Shaping a nanobody against a HicA toxin

A tryptophan sits in a loop at one edge of this site, near a helical surface of mixed greasy and charged side chains. It belongs to our target, a HicA family addiction module toxin from candidate phyla bacteria. Nothing was measured: every structure and outcome here came from a computer model.

The target: MTDDLGWRELINLAGVCWFVIFEGGKHTKVKAKSGKFITTIPRHHKLDRNLVKGIIKQFRLFGCDC

The starting nanobody: QVKLQQSGGGLVQPGGSLRLSCAASESVSENYLMGWYRQAPGNQRELVATIFGRVLEFYADSVKGRFTISRDNAKNTVYLQMNNLEPGDTAVYYCNLRESPRGHEAEDYWGQGTQVTVSS

Structure prediction before any mutation:
């Protein structure tokens, strides 16, 4: 289910969840509007399924209805 | 400005099924979050289900295994199939769409609401 999600899709998801993104070269940082760090997203078109699951779990922990 | 038109709903007996529809008034970006929320009298609005793109679905624990969210991109429509309905599912159901162009704050759009009543 999550094995087709890459960097682009995850930053779009972070956006619809009102998170803030910061570019860091090879990785994108994701923070809550409060400034709290949520996770990083590697800049690849396709990401490992377990990594994606972990990122989604972090988004949910910070209030994303995803 | 996207407008969401809901349809479906109504009165059904326990164990019955209903299908809700929510059509967007115009094409929307393929990378948006759509979902269903519900609100019973005296309660706060609660999440029912969401779909992001075509692959990421999320369900409230109370509806897992009974409800299915889906979308038809050709019709700009999202559906909620509700099976094995229970009296606790009685609520006004709202469709939600959120989109966030890169670098811009997300915007919410809400449908008008559809009453679902589960009663013998």
């Amino acid at each position: 289910m999550t094995d087709d999600l890459g960097w682009r899709e995850l930053i779009n998801l972070a956006g619809v969840c009102w998170f803030v993104i910061f570019e860091g070269g090879k990785h994108t940082k994701v923070k809550a509007k409060s400034g709290k760090f949520i996770t990083t997203i590697p800049r690849h078109h396709k990401l490992d399924r377990n990594l994606v699951k972990g990122i989604i779990k972090q988004f949910r922990l910070f209030g994303c209805d995803c | 400005q996207v407008k969401l038109q809901q349809s479906g709903g109504g009165l059904v007996q326990p164990g019955g099924s209903l299908r809700l529809s929510c059509a967007a008034s115009e094409s929307v970006s393929e990378n948006y979050l759509m979902g269903w929320y519900r609100q019973a009298p005296g309660n706060q609005r609660e999440l029912v289900a969401t779909i992001f793109g075509r692959v990421l679905e999320f369900y409230a624990d109370s509806v897992k295994g009974r409800f299915t969210i889906s979308r038809d991109n050709a019709k700009n429509t999202v559906y909620l199939q509700m099976n094995n309905l229970e009296p606790g599912d009685t609520a006004v159901y709202y469709c939600n769409l959120r989109e966030s162009p890169r670098g811009h704050e997300a915007e919410d759009y809400w449908g008008q609401g559809t009453q679902v009543t589960v009663s013998s």

Numbering runs sequentially along each chain, without an antibody scheme. A script chose the swaps, always in the nanobody, and each variant was built on and compared with the best design so far.

The first variant combined N31H in CDR1 with T50L and F52Y in CDR2, and its predicted binding was much weaker. N31 had rested against target N12, F52 against target E9, N12 and L13, and T50 had hydrogen-bonded to the backbone of target D65. A leucine side chain cannot make such a bond, but the model could not place this variant reliably, so its new contacts were unknown.

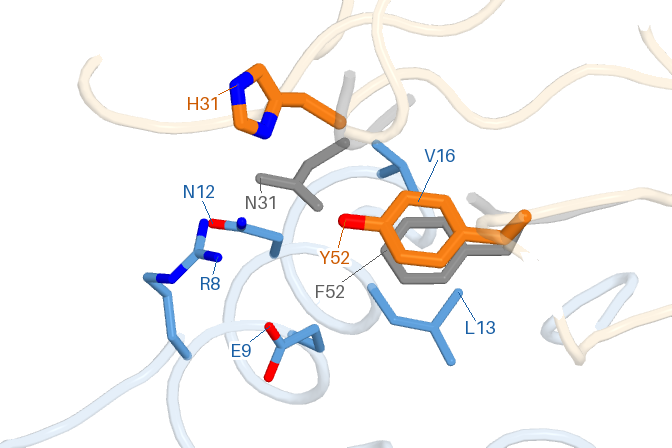
F52Y and N31H laid onto the earlier pose near target E9, N12 and L13, with old side chains gray, new ones orange and target residues blue. Only one of the repeated predictions is pictured each time, with dashes for its possible hydrogen bonds; the text goes by what most predictions agree on, which may be fewer bonds.

N31D, with V55L and F58L in CDR2, scored far below the start. V55 had only grazed target M1 and L5, while F58 lay against target R60 and C66. No dependable pose emerged. Aspartate brought a negative charge toward a helix carrying target E9, one possible cost among three changes.

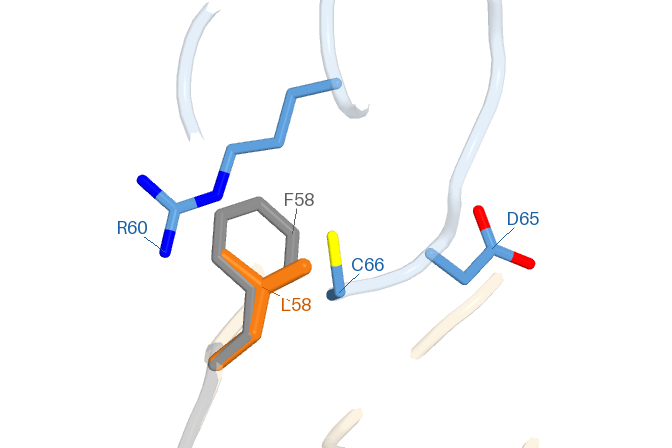
F58L laid onto the earlier pose beside target R60, D65 and C66.

In CDR3, R98V and A106G made a much poorer predicted binder. R98 had leaned on target W18 and formed a salt bridge with target D65, while A106 touched target V16 and W18. The new pose was uncertain, but both swaps removed material beside the tryptophan, and valine cannot pair with an acid.

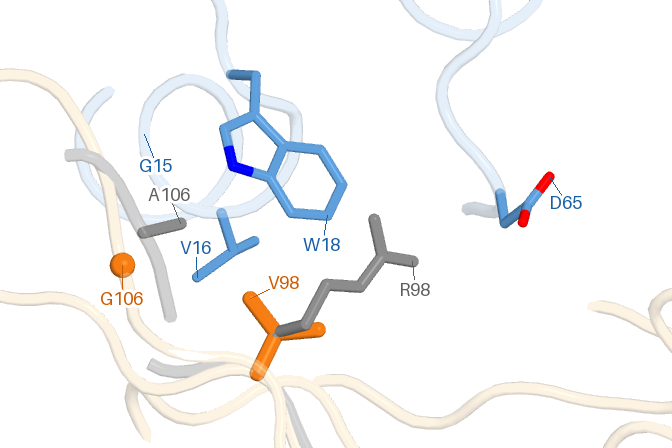
R98V and A106G laid onto the earlier pose near target V16, W18 and D65.

With V55I, R98F and S100R, predicted binding was sharply reduced. S100 had fitted against target G15 and V16, where a long arginine may have lacked room. The charge at 98 was also gone, and without a trustworthy pose these effects could not be separated.

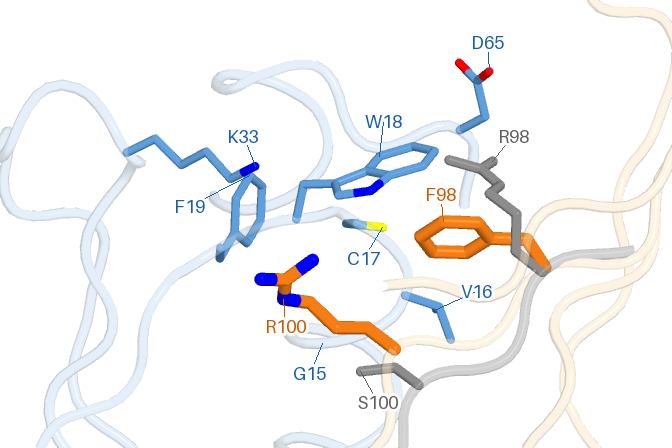
R98F and S100R laid onto the earlier pose near target G15, V16, W18 and D65.

R98F alone also scored far below the start, again with no reliable placement. So this one swap was enough for a large loss. A phenyl ring could in principle lie against target W18, but it cannot form the salt bridge to target D65, which suggests that the starting pose depended on arginine's charge or flexible reach.

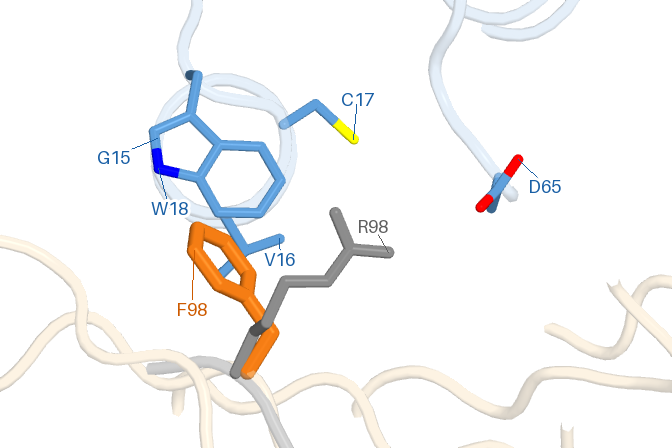
R98F laid onto the earlier pose beside target W18 and D65.

Next came L33I in CDR1 with F52M and V55I, and predicted binding was far weaker. L33 had touched target V16, and F52 the adjoining helix surface. The swaps kept their greasy character but changed shape, which may have mattered, though the model found no convincing arrangement to show it.

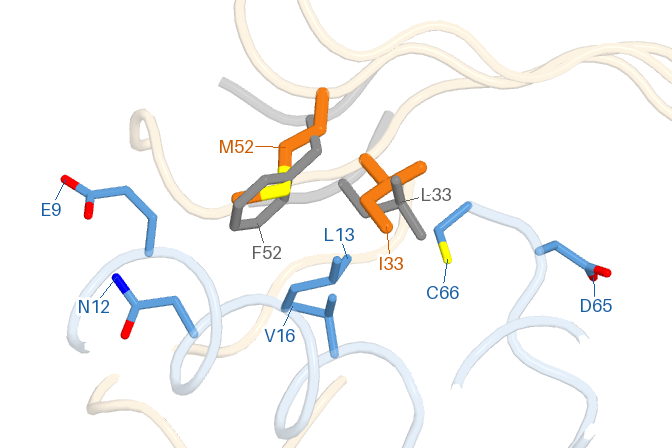
L33I and F52M with target E9, N12, L13 and V16.

F52Q with F58L gave a much poorer predicted binder, whose position was unresolved. Both CDR2 phenylalanines were gone, one from beside target L13 and the other from target R60 and C66. Polar glutamine seems an unpromising partner for leucine, but it was not tested alone.

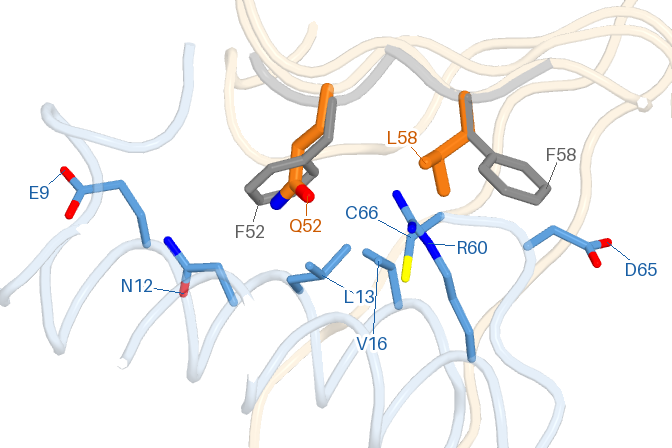
F52Q and F58L laid onto the earlier pose near target L13, R60 and C66.

For N31V, R98S and the CDR3 swap D108G, predicted binding fell steeply. R98 and D108 had both touched target W18, and their replacements were much smaller. The pose could not be trusted, but the loss was consistent with the earlier swaps that removed this arginine.

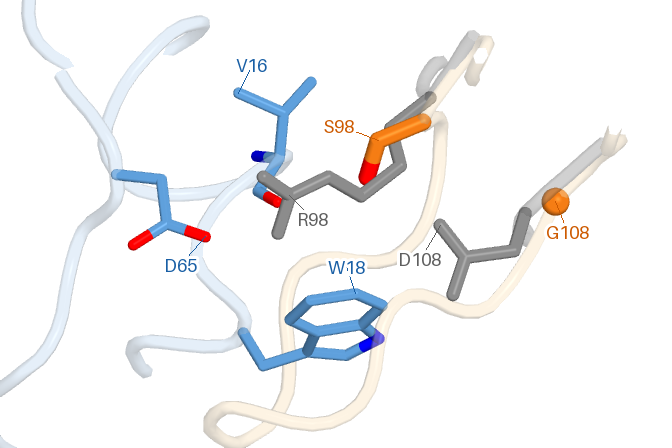
R98S and D108G laid onto the earlier pose near target V16, W18 and D65.

With N31G, V55Y and F58N, predicted binding was much stronger, and all three were carried forward. The nanobody shifted on the target. Where valine had hardly made contact, Y55 lay against target L5, R49 and K53, a plausible home for a ring, since arginine and lysine have long hydrocarbon stems. G31 made a backbone hydrogen bond to target N12, and N58 kept contact with target C66 but left R60.

Unchanged residues found new partners too. F52 left target N12 and gained L5 and L10, L33 reached target C66, and framework Y37 lost its hydrogen bond and contact with target D65. The better hydrophobic fit may explain the gain, but no single swap can take the credit.

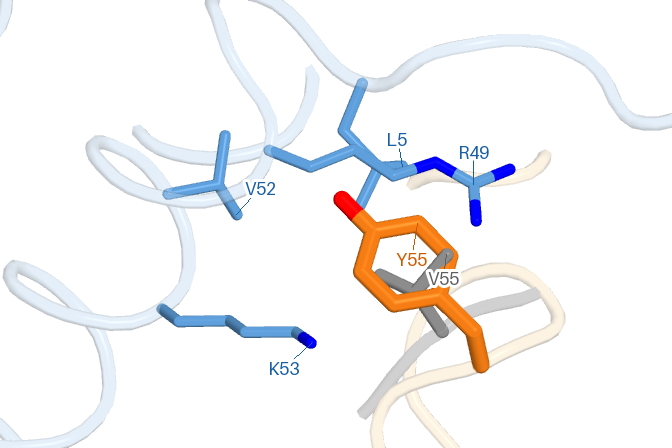
V55Y with target L5, R49, V52 and K53, the old binder laid onto the new pose.

T50Y, F52M and the CDR3 swap R102A scored far below this new design. F52 had been nestled among target L5, E9, L10, L13 and I56, whereas T50 and R102 only brushed the target. No credible pose resulted. Losing the ring could have been responsible, as could crowding by tyrosine near target D65 and C66.

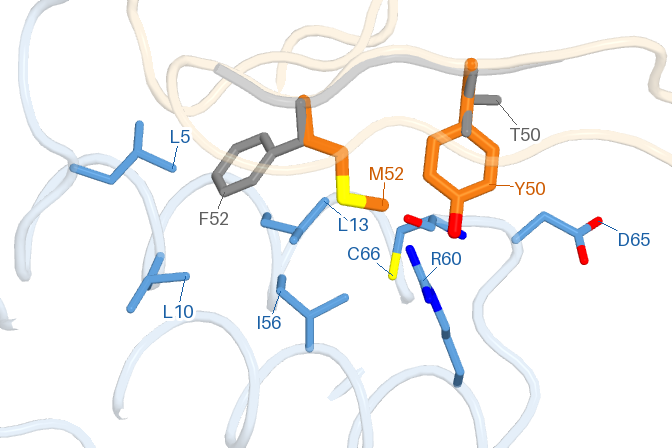
F52M and T50Y laid onto the earlier pose near target L5, L13, I56, D65 and C66.

G31A, F52L and R102L greatly reduced predicted binding. Of the phenylalanine's partners, L52 kept only target L5. A31 touched target N12 without the backbone hydrogen bond, L102 stayed peripheral, and Y55 lost target K53. Leucine was apparently too small to span the patch, though the alanine may also have contributed.

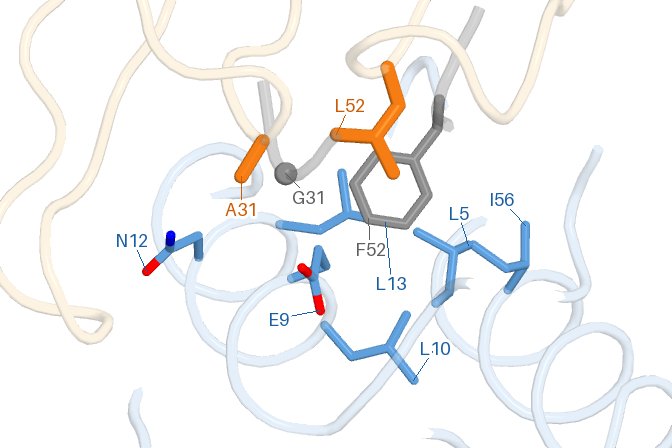
F52L and G31A with target L5, L10, N12, L13 and I56.

Y32W in CDR1 and L56P in CDR2 made a far poorer predicted binder, with no clear placement. Y32 had skimmed target N12, and the nanobody's L56 had pressed against target I56. Proline restricts the backbone and may have distorted the loop carrying F52 and Y55, or tryptophan may have been too bulky.

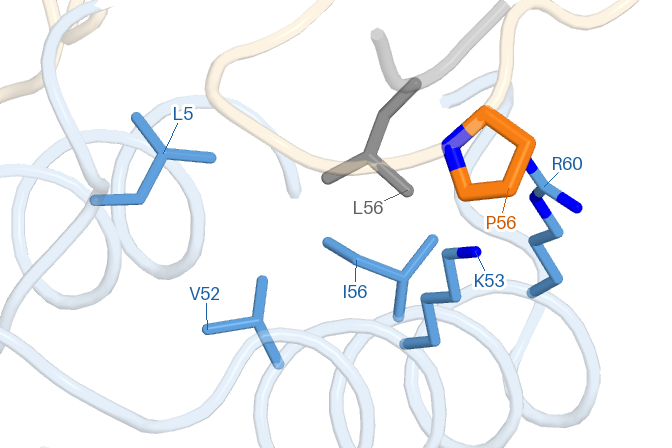
L56P laid onto the earlier pose near target V52, K53 and I56.

Predicted binding was weaker with F52I and Y55H. The nanobody's I52 held only target L13. H55 gave up the tyrosine's contacts with target L5, R49 and K53 for contact and a backbone hydrogen bond with target D3, while Y32 gained target N12. These additions seemingly did not repay the lost hydrophobic surface.

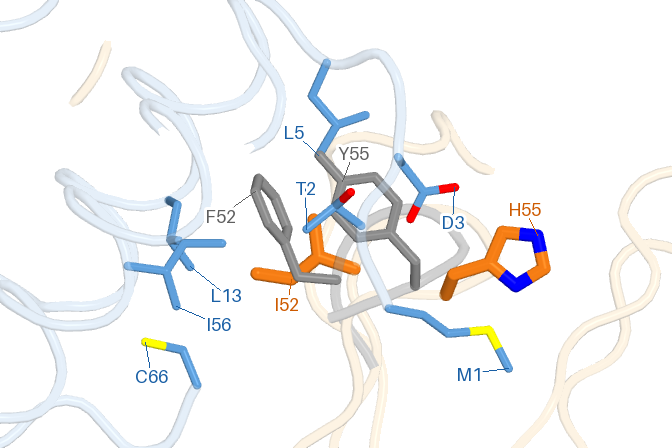
F52I and Y55H with target D3, L5, L13 and I56.

F52H and A106L scored far below the best design so far. L106 added target V16 to the alanine's contact with W18, and T50 regained its hydrogen bond to the backbone of target D65. But H52 retained only target L13, suggesting that a smaller, polar ring was a poor substitute among these leucines.

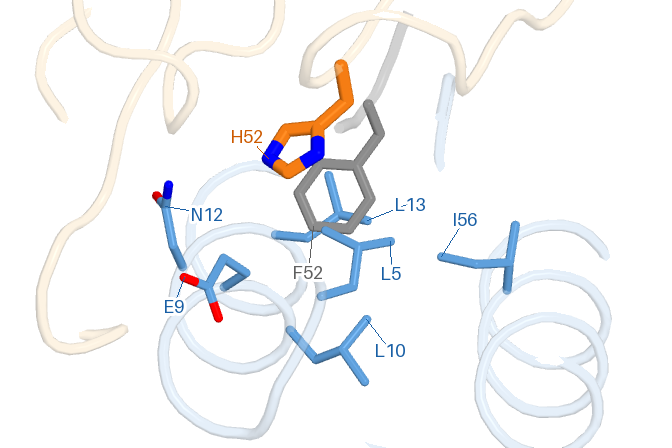
F52H with target L5, L10, L13 and I56.

Three methionines, T50M, R98M and R102M, left predicted binding much weaker and the pose undetermined. By now R98 rested on target V16 without its earlier salt bridge, T50 was marginal, and R102 just reached target I11 and I21. Those sparse contacts did not explain so large a loss.

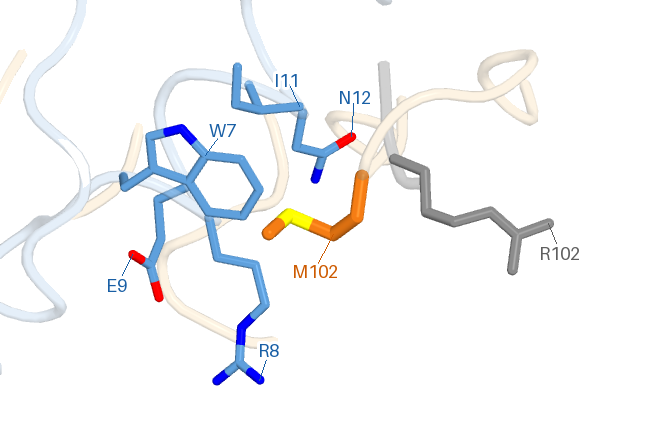
R102M laid onto the earlier pose near target R8, I11 and N12.

The single CDR3 swap E99T improved predicted binding and was kept. Glutamate had lightly touched target N12 and V16, and threonine lightly touched only V16, so the contacts offered little explanation. Perhaps a short, neutral side chain was easier to accommodate than a charge beside this uncharged stretch of helix.

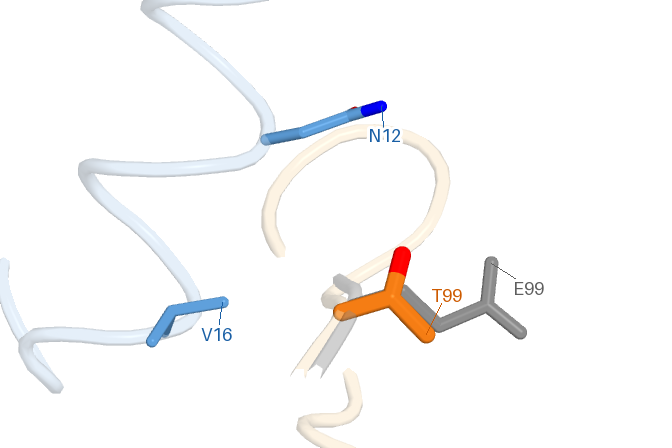
E99T with target N12 and V16.

E30N in CDR1 together with L56V gave a better predicted binder, and both were carried forward. E30 had sat near target D3, negative against negative, whereas N30 hydrogen-bonded to the backbone of target T2. The nanobody's V56 kept target I56 but let go of K53. Relief of repulsion is a likely reason, although the swaps were not tried separately.

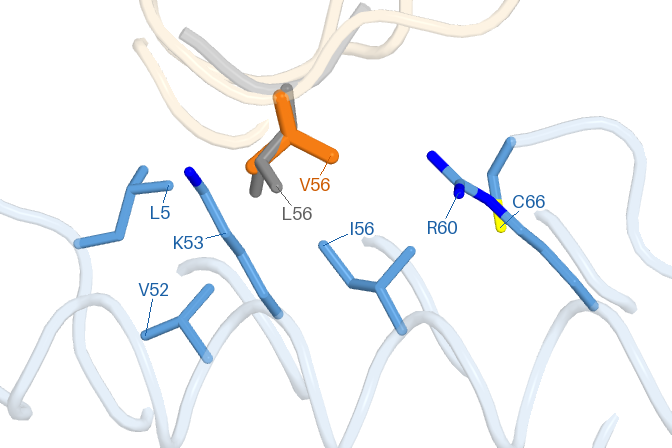
L56V with target V52, K53 and I56.

N30T, G31N and the CDR2 swap E57Q scored far below the best design so far. T30 lost the bond to target T2 and only skirted target D3, D4, L5 and E9. N31 pressed on target E9, which glycine had merely grazed, and Q57 preserved a backbone hydrogen bond to target R60. The lost bond or added bulk in CDR1 may have been the cost.

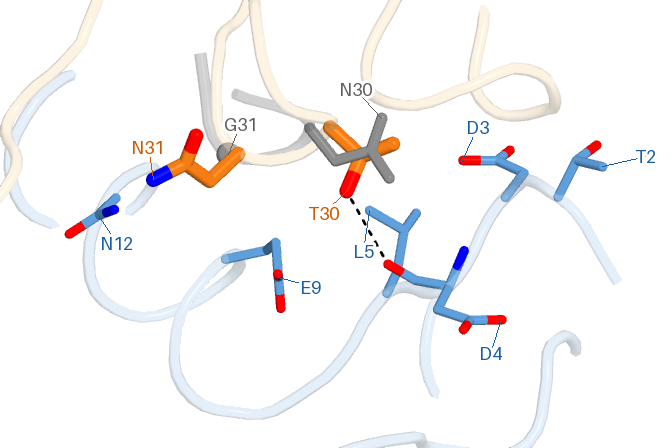
N30T and G31N with target T2, D3, L5 and E9.

The best design overall therefore carried E30N, N31G, V55Y, L56V, F58N and E99T. Its predicted binding was far stronger than that of the start, and its interface was modelled with confidence.

Its sequence: QVKLQQSGGGLVQPGGSLRLSCAASESVSNGYLMGWYRQAPGNQRELVATIFGRYVENYADSVKGRFTISRDNAKNTVYLQMNNLEPGDTAVYYCNLRTSPRGHEAEDYWGQGTQVTVSS

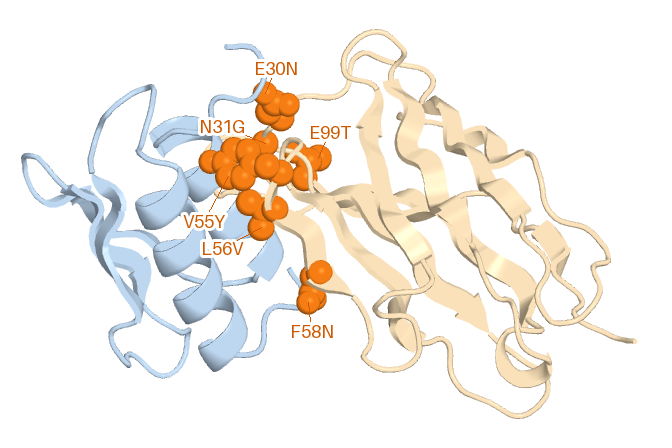
The final complex, with the target pale blue, the nanobody pale orange and side chains that differ from the start as orange spheres.

So what does this target want? The predictions favored a hydrophobic core built around CDR2: phenylalanine at 52 across target L5, L10, L13 and I56, and tyrosine at 55 against target L5, R49, V52 and K53. The nanobody's L33 and V56 supported it, meeting target L13, V16 and C66, and target I56, respectively. Every variant replacing F52 fared worse, although each carried other swaps.

Around that core, the predictions favored compact, neutral residues: asparagine at 30 by target T2, glycine at 31, asparagine at 58 by target C66, and threonine at 99, which in the final model joined S100 in hydrogen-bonding to target N12. A106 met target W18, and R54 answered target D3 with a salt bridge. They argued against acids at 30 and 99, against replacing R98, and, less firmly, against proline at 56 or trading either CDR2 ring at 52 and 55 for something smaller.